Student: How does the starting design, a 94-residue minibinder, sit on its target, listed as the bacterial molecular chaperone DnaK?

Target sequence: MPEASILATCHQRLQDELVQTHNAIAQAEASCGVVELDQSSVGRVSRIDAMQQQALGKATQARLIQRLRKLTAAINRLEANTYGECCDCGADIEAPRLNADPATPFCAECAAERER

Starting binder: MSEEERERFRRFLEREKRRIERYAEEGDTGSPEGKERIRQVYYRIDPYAWDVIDSDPDLDDEIKDAIERLIDAAKEGDAEAALEIIEELLELLA

A model of the two together, with the target as the first chain:
Amino acid sequence: MPEASILATCHQRLQDELVQTHNAIAQAEASCGVVELDQSSVGRVSRIDAMQQQALGKATQARLIQRLRKLTAAINRLEANTYGECCDCGADIEAPRLNADPATPFCAECAAERER
Amino acid sequence: MSEEERERFRRFLEREKRRIERYAEEGDTGSPEGKERIRQVYYRIDPYAWDVIDSDPDLDDEIKDAIERLIDAAKEGDAEAALEIIEELLELLA
């Protein structure tokens, strides 16, 4: 059963991570738009590295966007007073799970079913 | 999507469908209050549905598109659209 102090702590952690994630996405977007290659001085090896970095950057951006979505959804649940309820079965999400990841939407049982 | 994941998602969708149908029986889903009840359903649908999309990179595009439309309809409080899309998903997941 989540206590009010646990909820307040989760809310603050979610807000902090939301800001950090939003900033990371903005930095990734700025880097993608400003990254230029000096083709004359670094040669073909640098071009291969740049392509690999672009692919890694896109994968990183995708993970950050997924995380931002999950964080936003958790904050929405806090504001709607439904936070701490499993989004599948409606049971209370265990305090250790919320402490480990305050954005988790599922209780331990439902999360375990998804891993099977 | 494994058969177990498919069946769990179908059961979730059936539960939410019955909840929305009950709201329609109890009041005007087009009123501000009715739309807010549907947004309460959206808070459950959104994280579950994105979990389905994010966990299966090979998810059928038609299913993925229907899921995204369901999220949007629920977010807007549109009970009729949400019900139609849930029916579409249940057919696709059959």

Tutor: All structures and binding outcomes here are computed predictions, with no laboratory measurement behind them. The binder leans mainly on its second helix. Its Tyr43 rests against target Asn76 and Ala80, its Pro47 against Cys87 and Pro105, and its Trp50 against Arg69. Binder Tyr48 touches target Asp88 and Phe106 and hydrogen bonds to Arg114. Binder Asp51 and Asp54 form salt bridges with target Arg114 and Arg69, respectively. From the first helix, Arg8 reaches target Glu113, and Arg15 pairs with target Asp88.

Student: What does swapping the binder's glutamate 5 to alanine do?

Tutor: It is predicted to boost binding, and this design becomes the baseline. Glu5 only grazes target Arg114, and alanine makes no lasting contact, so the contacts do not explain the gain.

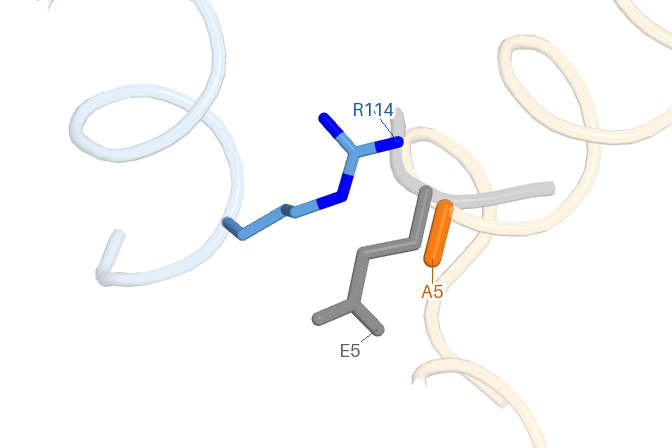
Glutamate 5 to alanine, with the old side chain in gray, the new one in orange and target Arg114 in blue. Throughout, dashed lines are the polar contacts of just the one model drawn; only those that persist from model to model count as bonds in the text.

Student: And tyrosine 48 to tryptophan?

Tutor: Binding is predicted to weaken sharply, so tyrosine stays. In the baseline it lies against target Asp88 and hydrogen bonds to Arg114. With tryptophan the binder has no reliable placement, perhaps because the double ring is too bulky here.

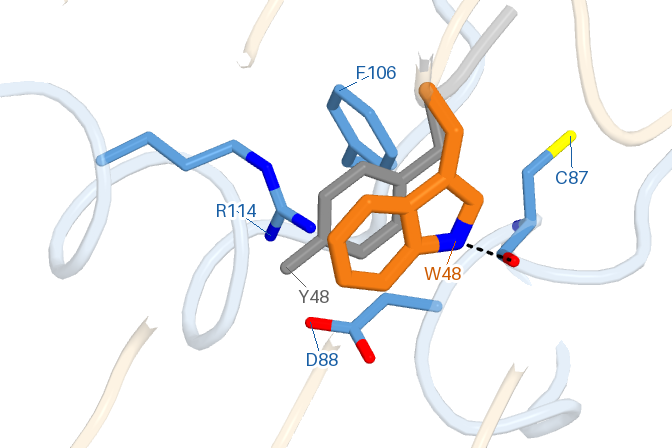
Tyrosine 48 to tryptophan, beside target Asp88, Phe106 and Arg114.

Student: What about arginine 8 to histidine, glutamine 40 to phenylalanine, tyrosine 43 to histidine and aspartate 54 to asparagine?

Tutor: Together they are predicted to diminish binding greatly, and none is kept. In the baseline, Arg8 touches target Glu113, Gln40 skims Ala80 and Thr82, Tyr43 covers Asn76 and Ala80, and Asp54 pairs with Arg69. No convincing complex emerges afterward. Lost packing or charge pairing could be responsible, but no swap is isolated.

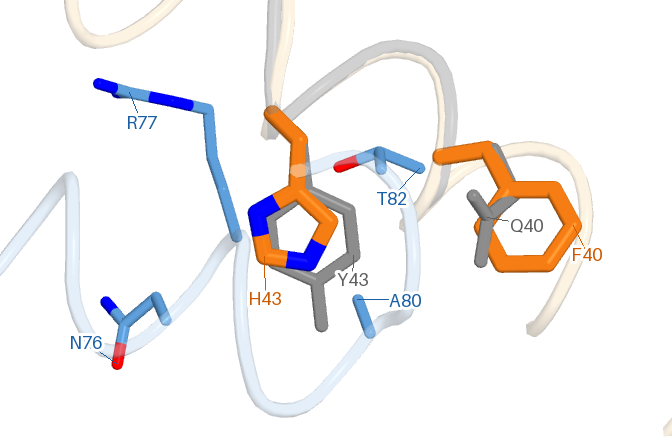
Tyrosine 43 to histidine and glutamine 40 to phenylalanine, overlaid on the earlier pose near target Asn76, Ala80 and Thr82.

Student: How does tyrosine 48 to phenylalanine fare?

Tutor: This swap is predicted to strengthen binding and joins the baseline. The ring still meets target Asp88 but gives up its contacts with Arg114, while binder Arg8 leaves target Glu113. The hydroxyl's hydrogen bond is apparently dispensable, possibly because it does not repay the cost of shedding water.

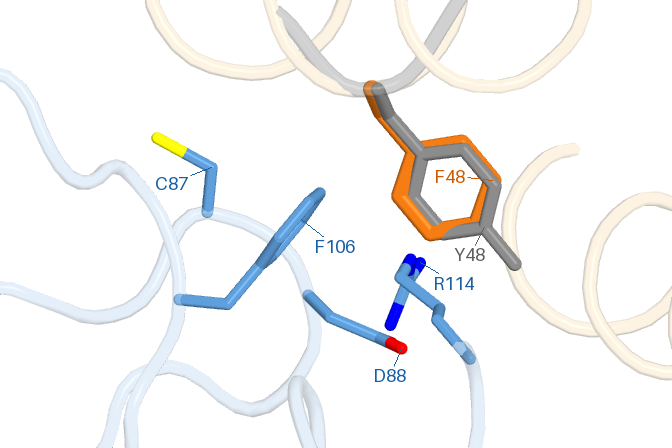
Tyrosine 48 to phenylalanine, beside target Asp88, Phe106 and Arg114.

Student: And tryptophan 50 to aspartate?

Tutor: It is predicted to weaken binding severely, so Trp50 remains. Its broad ring lies against target Arg69, whereas aspartate leaves the binder's position uncertain. Although an acid could pair with arginine, this spot seems to favor a large flat surface.

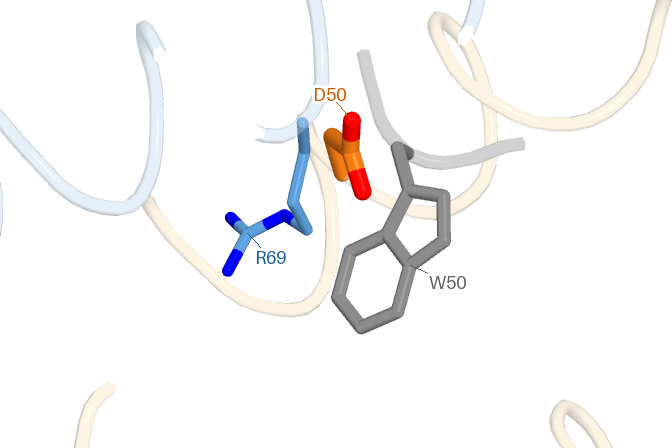
Tryptophan 50 to aspartate, next to target Arg69.

Student: What comes of valine 41 to leucine, aspartate 65 to alanine, glutamate 68 to leucine and glutamate 87 to aspartate?

Tutor: The design is predicted to boost binding, and all four swaps enter the baseline. None of these binder positions holds a steady target contact before or after. Alanine and leucine favor helices and might steady the fold, but that is an inference, and no single swap earns the credit.

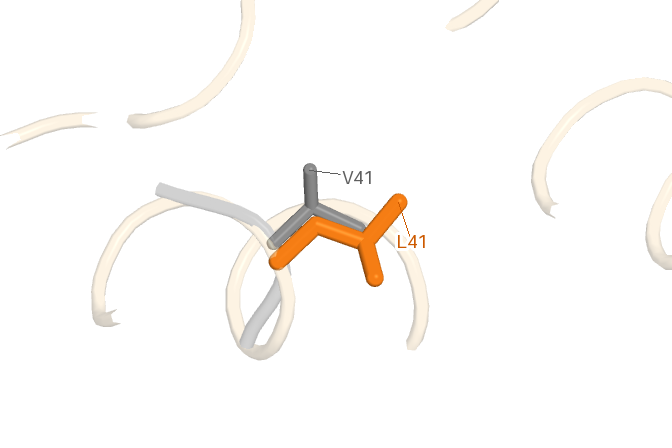
Valine 41 to leucine, with no target residue near enough to draw.

Student: What about phenylalanine 48 to glutamate?

Tutor: Binding is predicted to diminish greatly, and the baseline keeps Phe48. The ring rests on target Asp88, while glutamate yields no dependable arrangement. Placing one negative charge beside another is a plausible cause, as is losing the ring.

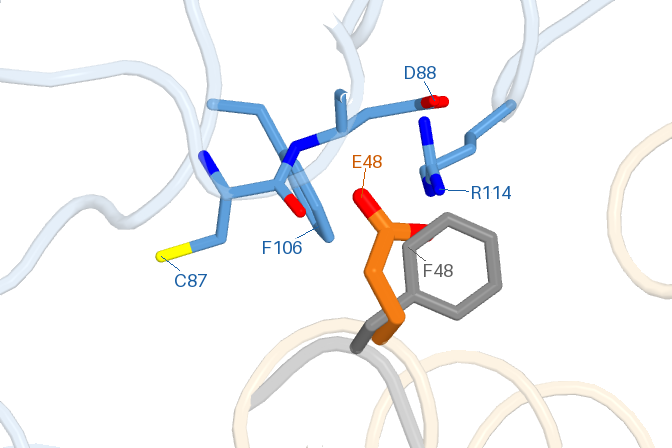
Phenylalanine 48 to glutamate, overlaid on the earlier pose near target Asp88, Phe106 and Arg114.

Student: And arginine 8 to tryptophan?

Tutor: That is predicted to weaken binding sharply, so it is dropped. Arg8 lies against target Arg114 despite their like charges. Tryptophan also touches Arg114 and adds a hydrogen bond to target Asp88. Elsewhere, binder Phe48 and Asp51 gain packing, but binder Arg44 loses target Cys87 and binder Pro47 loses target Pro105. Those losses may outweigh the new contacts.

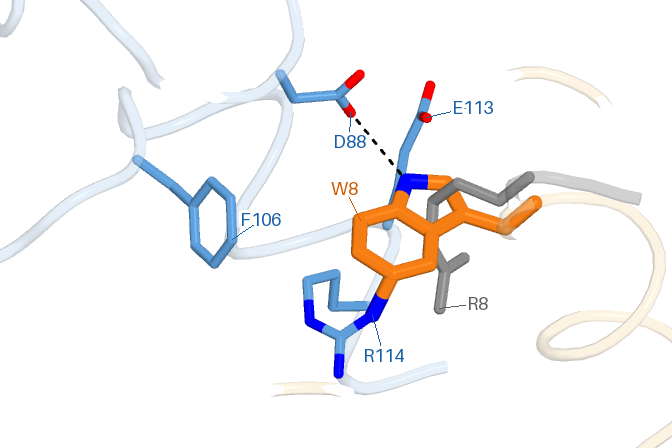
Arginine 8 to tryptophan, near target Asp88, Glu113 and Arg114.

Student: What does proline 47 to phenylalanine do?

Tutor: It is predicted to diminish binding severely, and proline stays. Pro47 nestles against target Cys87 and Pro105. With phenylalanine no trustworthy fit appears, suggesting there is little room for a large ring.

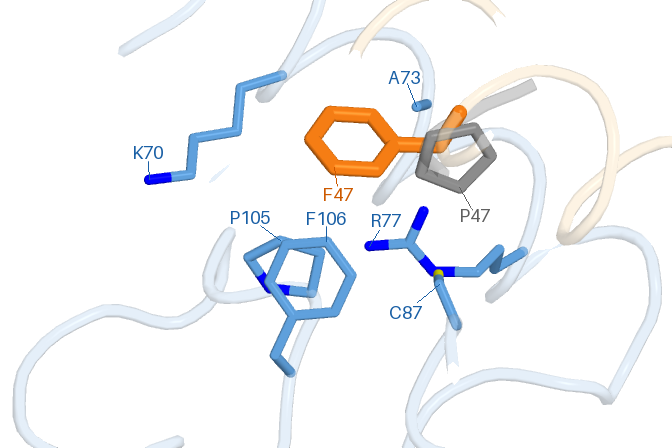
Proline 47 to phenylalanine, near target Cys87, Pro105 and Phe106.

Student: How about glutamate 4 to lysine, arginine 8 to tryptophan, tyrosine 42 to leucine and proline 47 to methionine?

Tutor: This design is predicted to weaken binding greatly, leaving the baseline in place. Glu4 and Tyr42 only brush target Arg116 and Asn76, respectively, while Arg8 meets Arg114 and Pro47 meets Cys87 and Pro105. The altered binder has no clear placement. Trp8 is unfavorable alone, but the others may contribute.

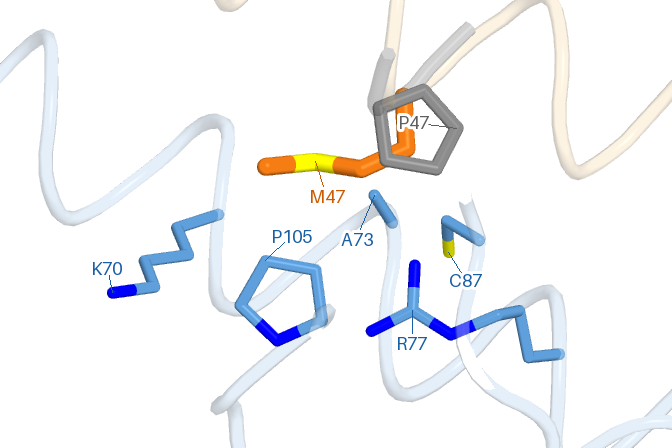
Proline 47 to methionine, near target Ala73, Cys87 and Pro105.

Student: And arginine 44 to lysine?

Tutor: Predicted binding is about the same, so Arg44 stays. Both residues lean on target Cys87, and either long, positively charged side chain seems to serve.

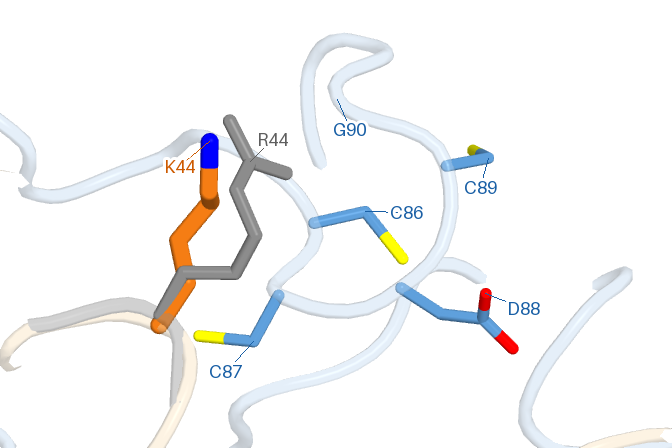
Arginine 44 to lysine, beside target Cys87 and its neighbors.

Student: What about aspartate 51 to asparagine?

Tutor: It is predicted to leave binding essentially unchanged, and the baseline retains Asp51. Packing against target Phe106 persists, and the salt bridge to target Arg114 becomes a hydrogen bond. A neutral polar partner appears sufficient.

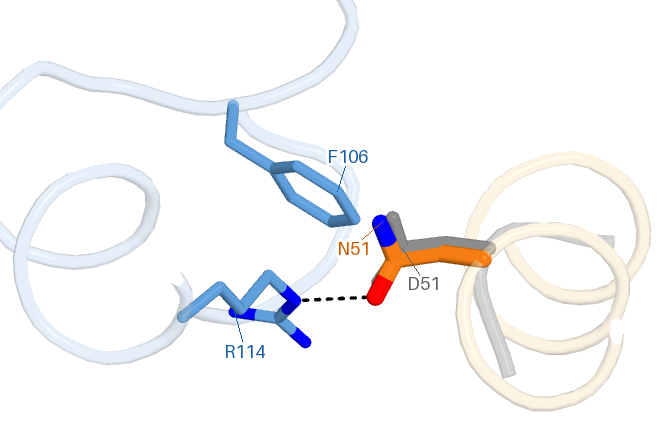
Aspartate 51 to asparagine, beside target Phe106 and Arg114.

Student: What happens with arginine 8 to glycine, glutamine 40 to serine, proline 47 to leucine and phenylalanine 48 to tyrosine?

Tutor: Binding is predicted to diminish sharply, and none carries forward. The swaps replace the side chains resting on target Arg114, Cys87, Pro105 and Asp88, and no credible complex results. Restoring tyrosine reverses an earlier gain, and leucine may crowd the proline's site, but their shares cannot be separated.

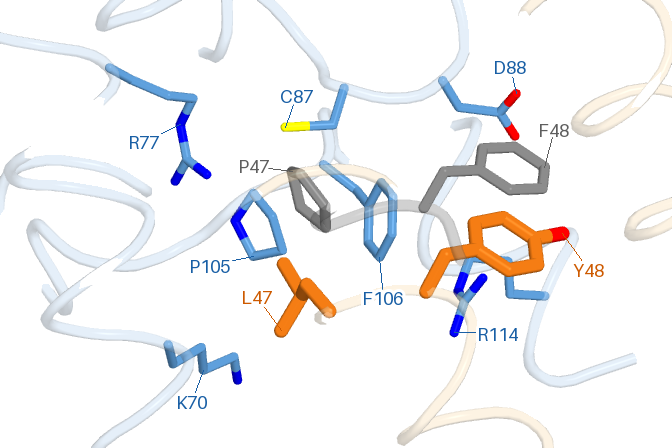
Proline 47 to leucine and phenylalanine 48 to tyrosine, near target Cys87, Asp88 and Pro105.

Student: And proline 47 to tryptophan?

Tutor: That swap is predicted to weaken binding severely and is set aside. Proline's fit against target Cys87 and Pro105 gives way to an unresolved placement. As with phenylalanine, bulk is a likely problem, though proline's effect on the backbone could also matter.

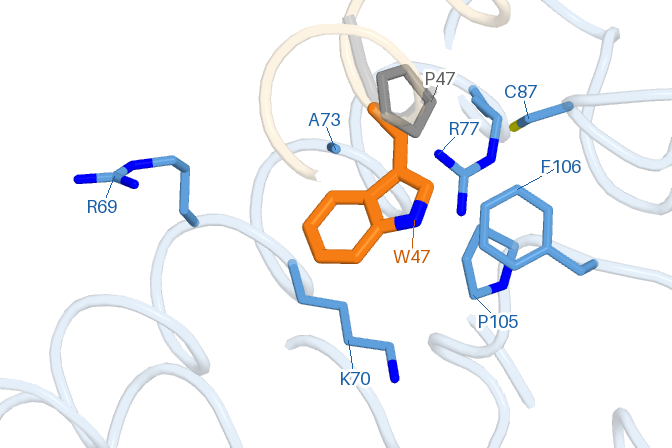
Proline 47 to tryptophan, near target Cys87, Pro105 and Phe106.

Student: How does arginine 18 to alanine fare?

Tutor: Binding is predicted to stay about level, and the baseline stands. Neither residue keeps a contact with the target, which fits the lack of effect.

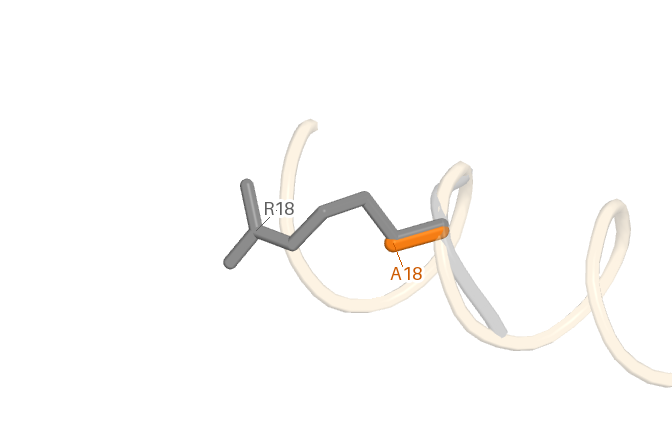
Arginine 18 to alanine, with no target residue close enough to show.

Student: What about arginine 8 to tryptophan, tyrosine 43 to tryptophan, phenylalanine 48 to tyrosine and tryptophan 50 to glutamate?

Tutor: The combination is predicted to diminish binding greatly and is not adopted. It changes the rings lying against target Asn76, Ala80, Asp88 and Arg69, and the binder cannot be placed with confidence. That agrees with the earlier results for Trp8 and for an acid at position 50, but says little about Trp43 alone.

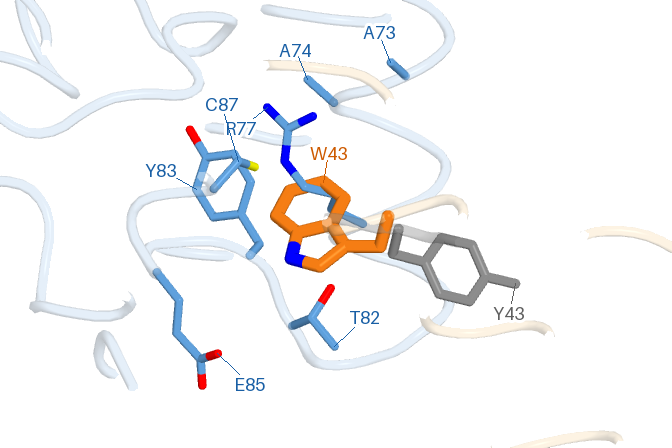
Tyrosine 43 to tryptophan, overlaid on the earlier pose near target Ala73, Arg77 and Thr82.

Student: And arginine 44 to histidine, proline 47 to isoleucine, phenylalanine 48 to proline and aspartate 54 to glutamate?

Tutor: They are predicted to weaken binding sharply, so the baseline holds. The binder shifts. His44 trades target Cys87 for Arg77, Thr82 and Glu85, and Ile47 leaves Cys87 to spread across target Arg69, Lys70, Ala73, Pro105 and Phe106. Pro48 meets Cys87 instead of Asp88, while Glu54 keeps the salt bridge to Arg69. Other contacts appear, but binder Tyr43 loses target Ala80 and binder Asp51 loses target Phe106. The new contacts apparently cannot replace the original fit, though no one swap can be blamed.

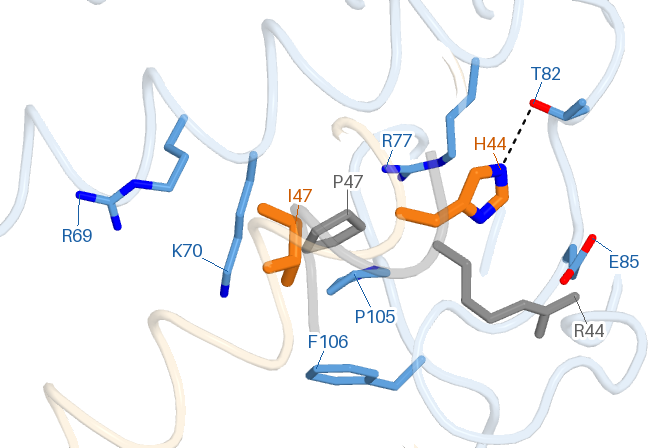
Proline 47 to isoleucine and arginine 44 to histidine, near target Arg69, Arg77, Thr82 and Pro105.

Student: Which design is best overall?

Tutor: The one combining glutamate 5 to alanine, valine 41 to leucine, tyrosine 48 to phenylalanine, aspartate 65 to alanine, glutamate 68 to leucine and glutamate 87 to aspartate. Together these are predicted to strengthen binding greatly over the start, with a confidently modelled interface.

Final binder: MSEEARERFRRFLEREKRRIERYAEEGDTGSPEGKERIRQLYYRIDPFAWDVIDSDPDLDDEIKAAILRLIDAAKEGDAEAALEIIDELLELLA

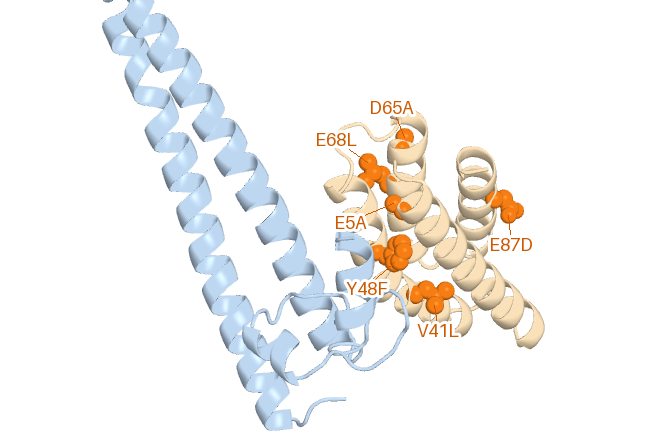
The final complex, with the target pale blue, the binder pale orange and side chains that differ from the start as orange spheres.

Student: So what does this target want from a binder?

Tutor: The predictions favor an interface carried by the binder's second helix: compact Pro47 against target Cys87 and Pro105, a plain phenylalanine ring at 48 against Asp88, and broad Trp50 against Arg69. Around them, binder Tyr43 covers target Asn76 and Ala80, while binder Arg15 and Asp54 pair with target Asp88 and Arg69, though none of these three is tested alone. Binder position 44 accepts arginine or lysine, and 51 accepts aspartate or asparagine. Swaps away from the interface can also help.

The predictions disfavor large rings at binder position 47, tryptophan at 8 or 48, and acids at 48 or 50. Extra contacts are a poor guide when they come at the expense of that central fit.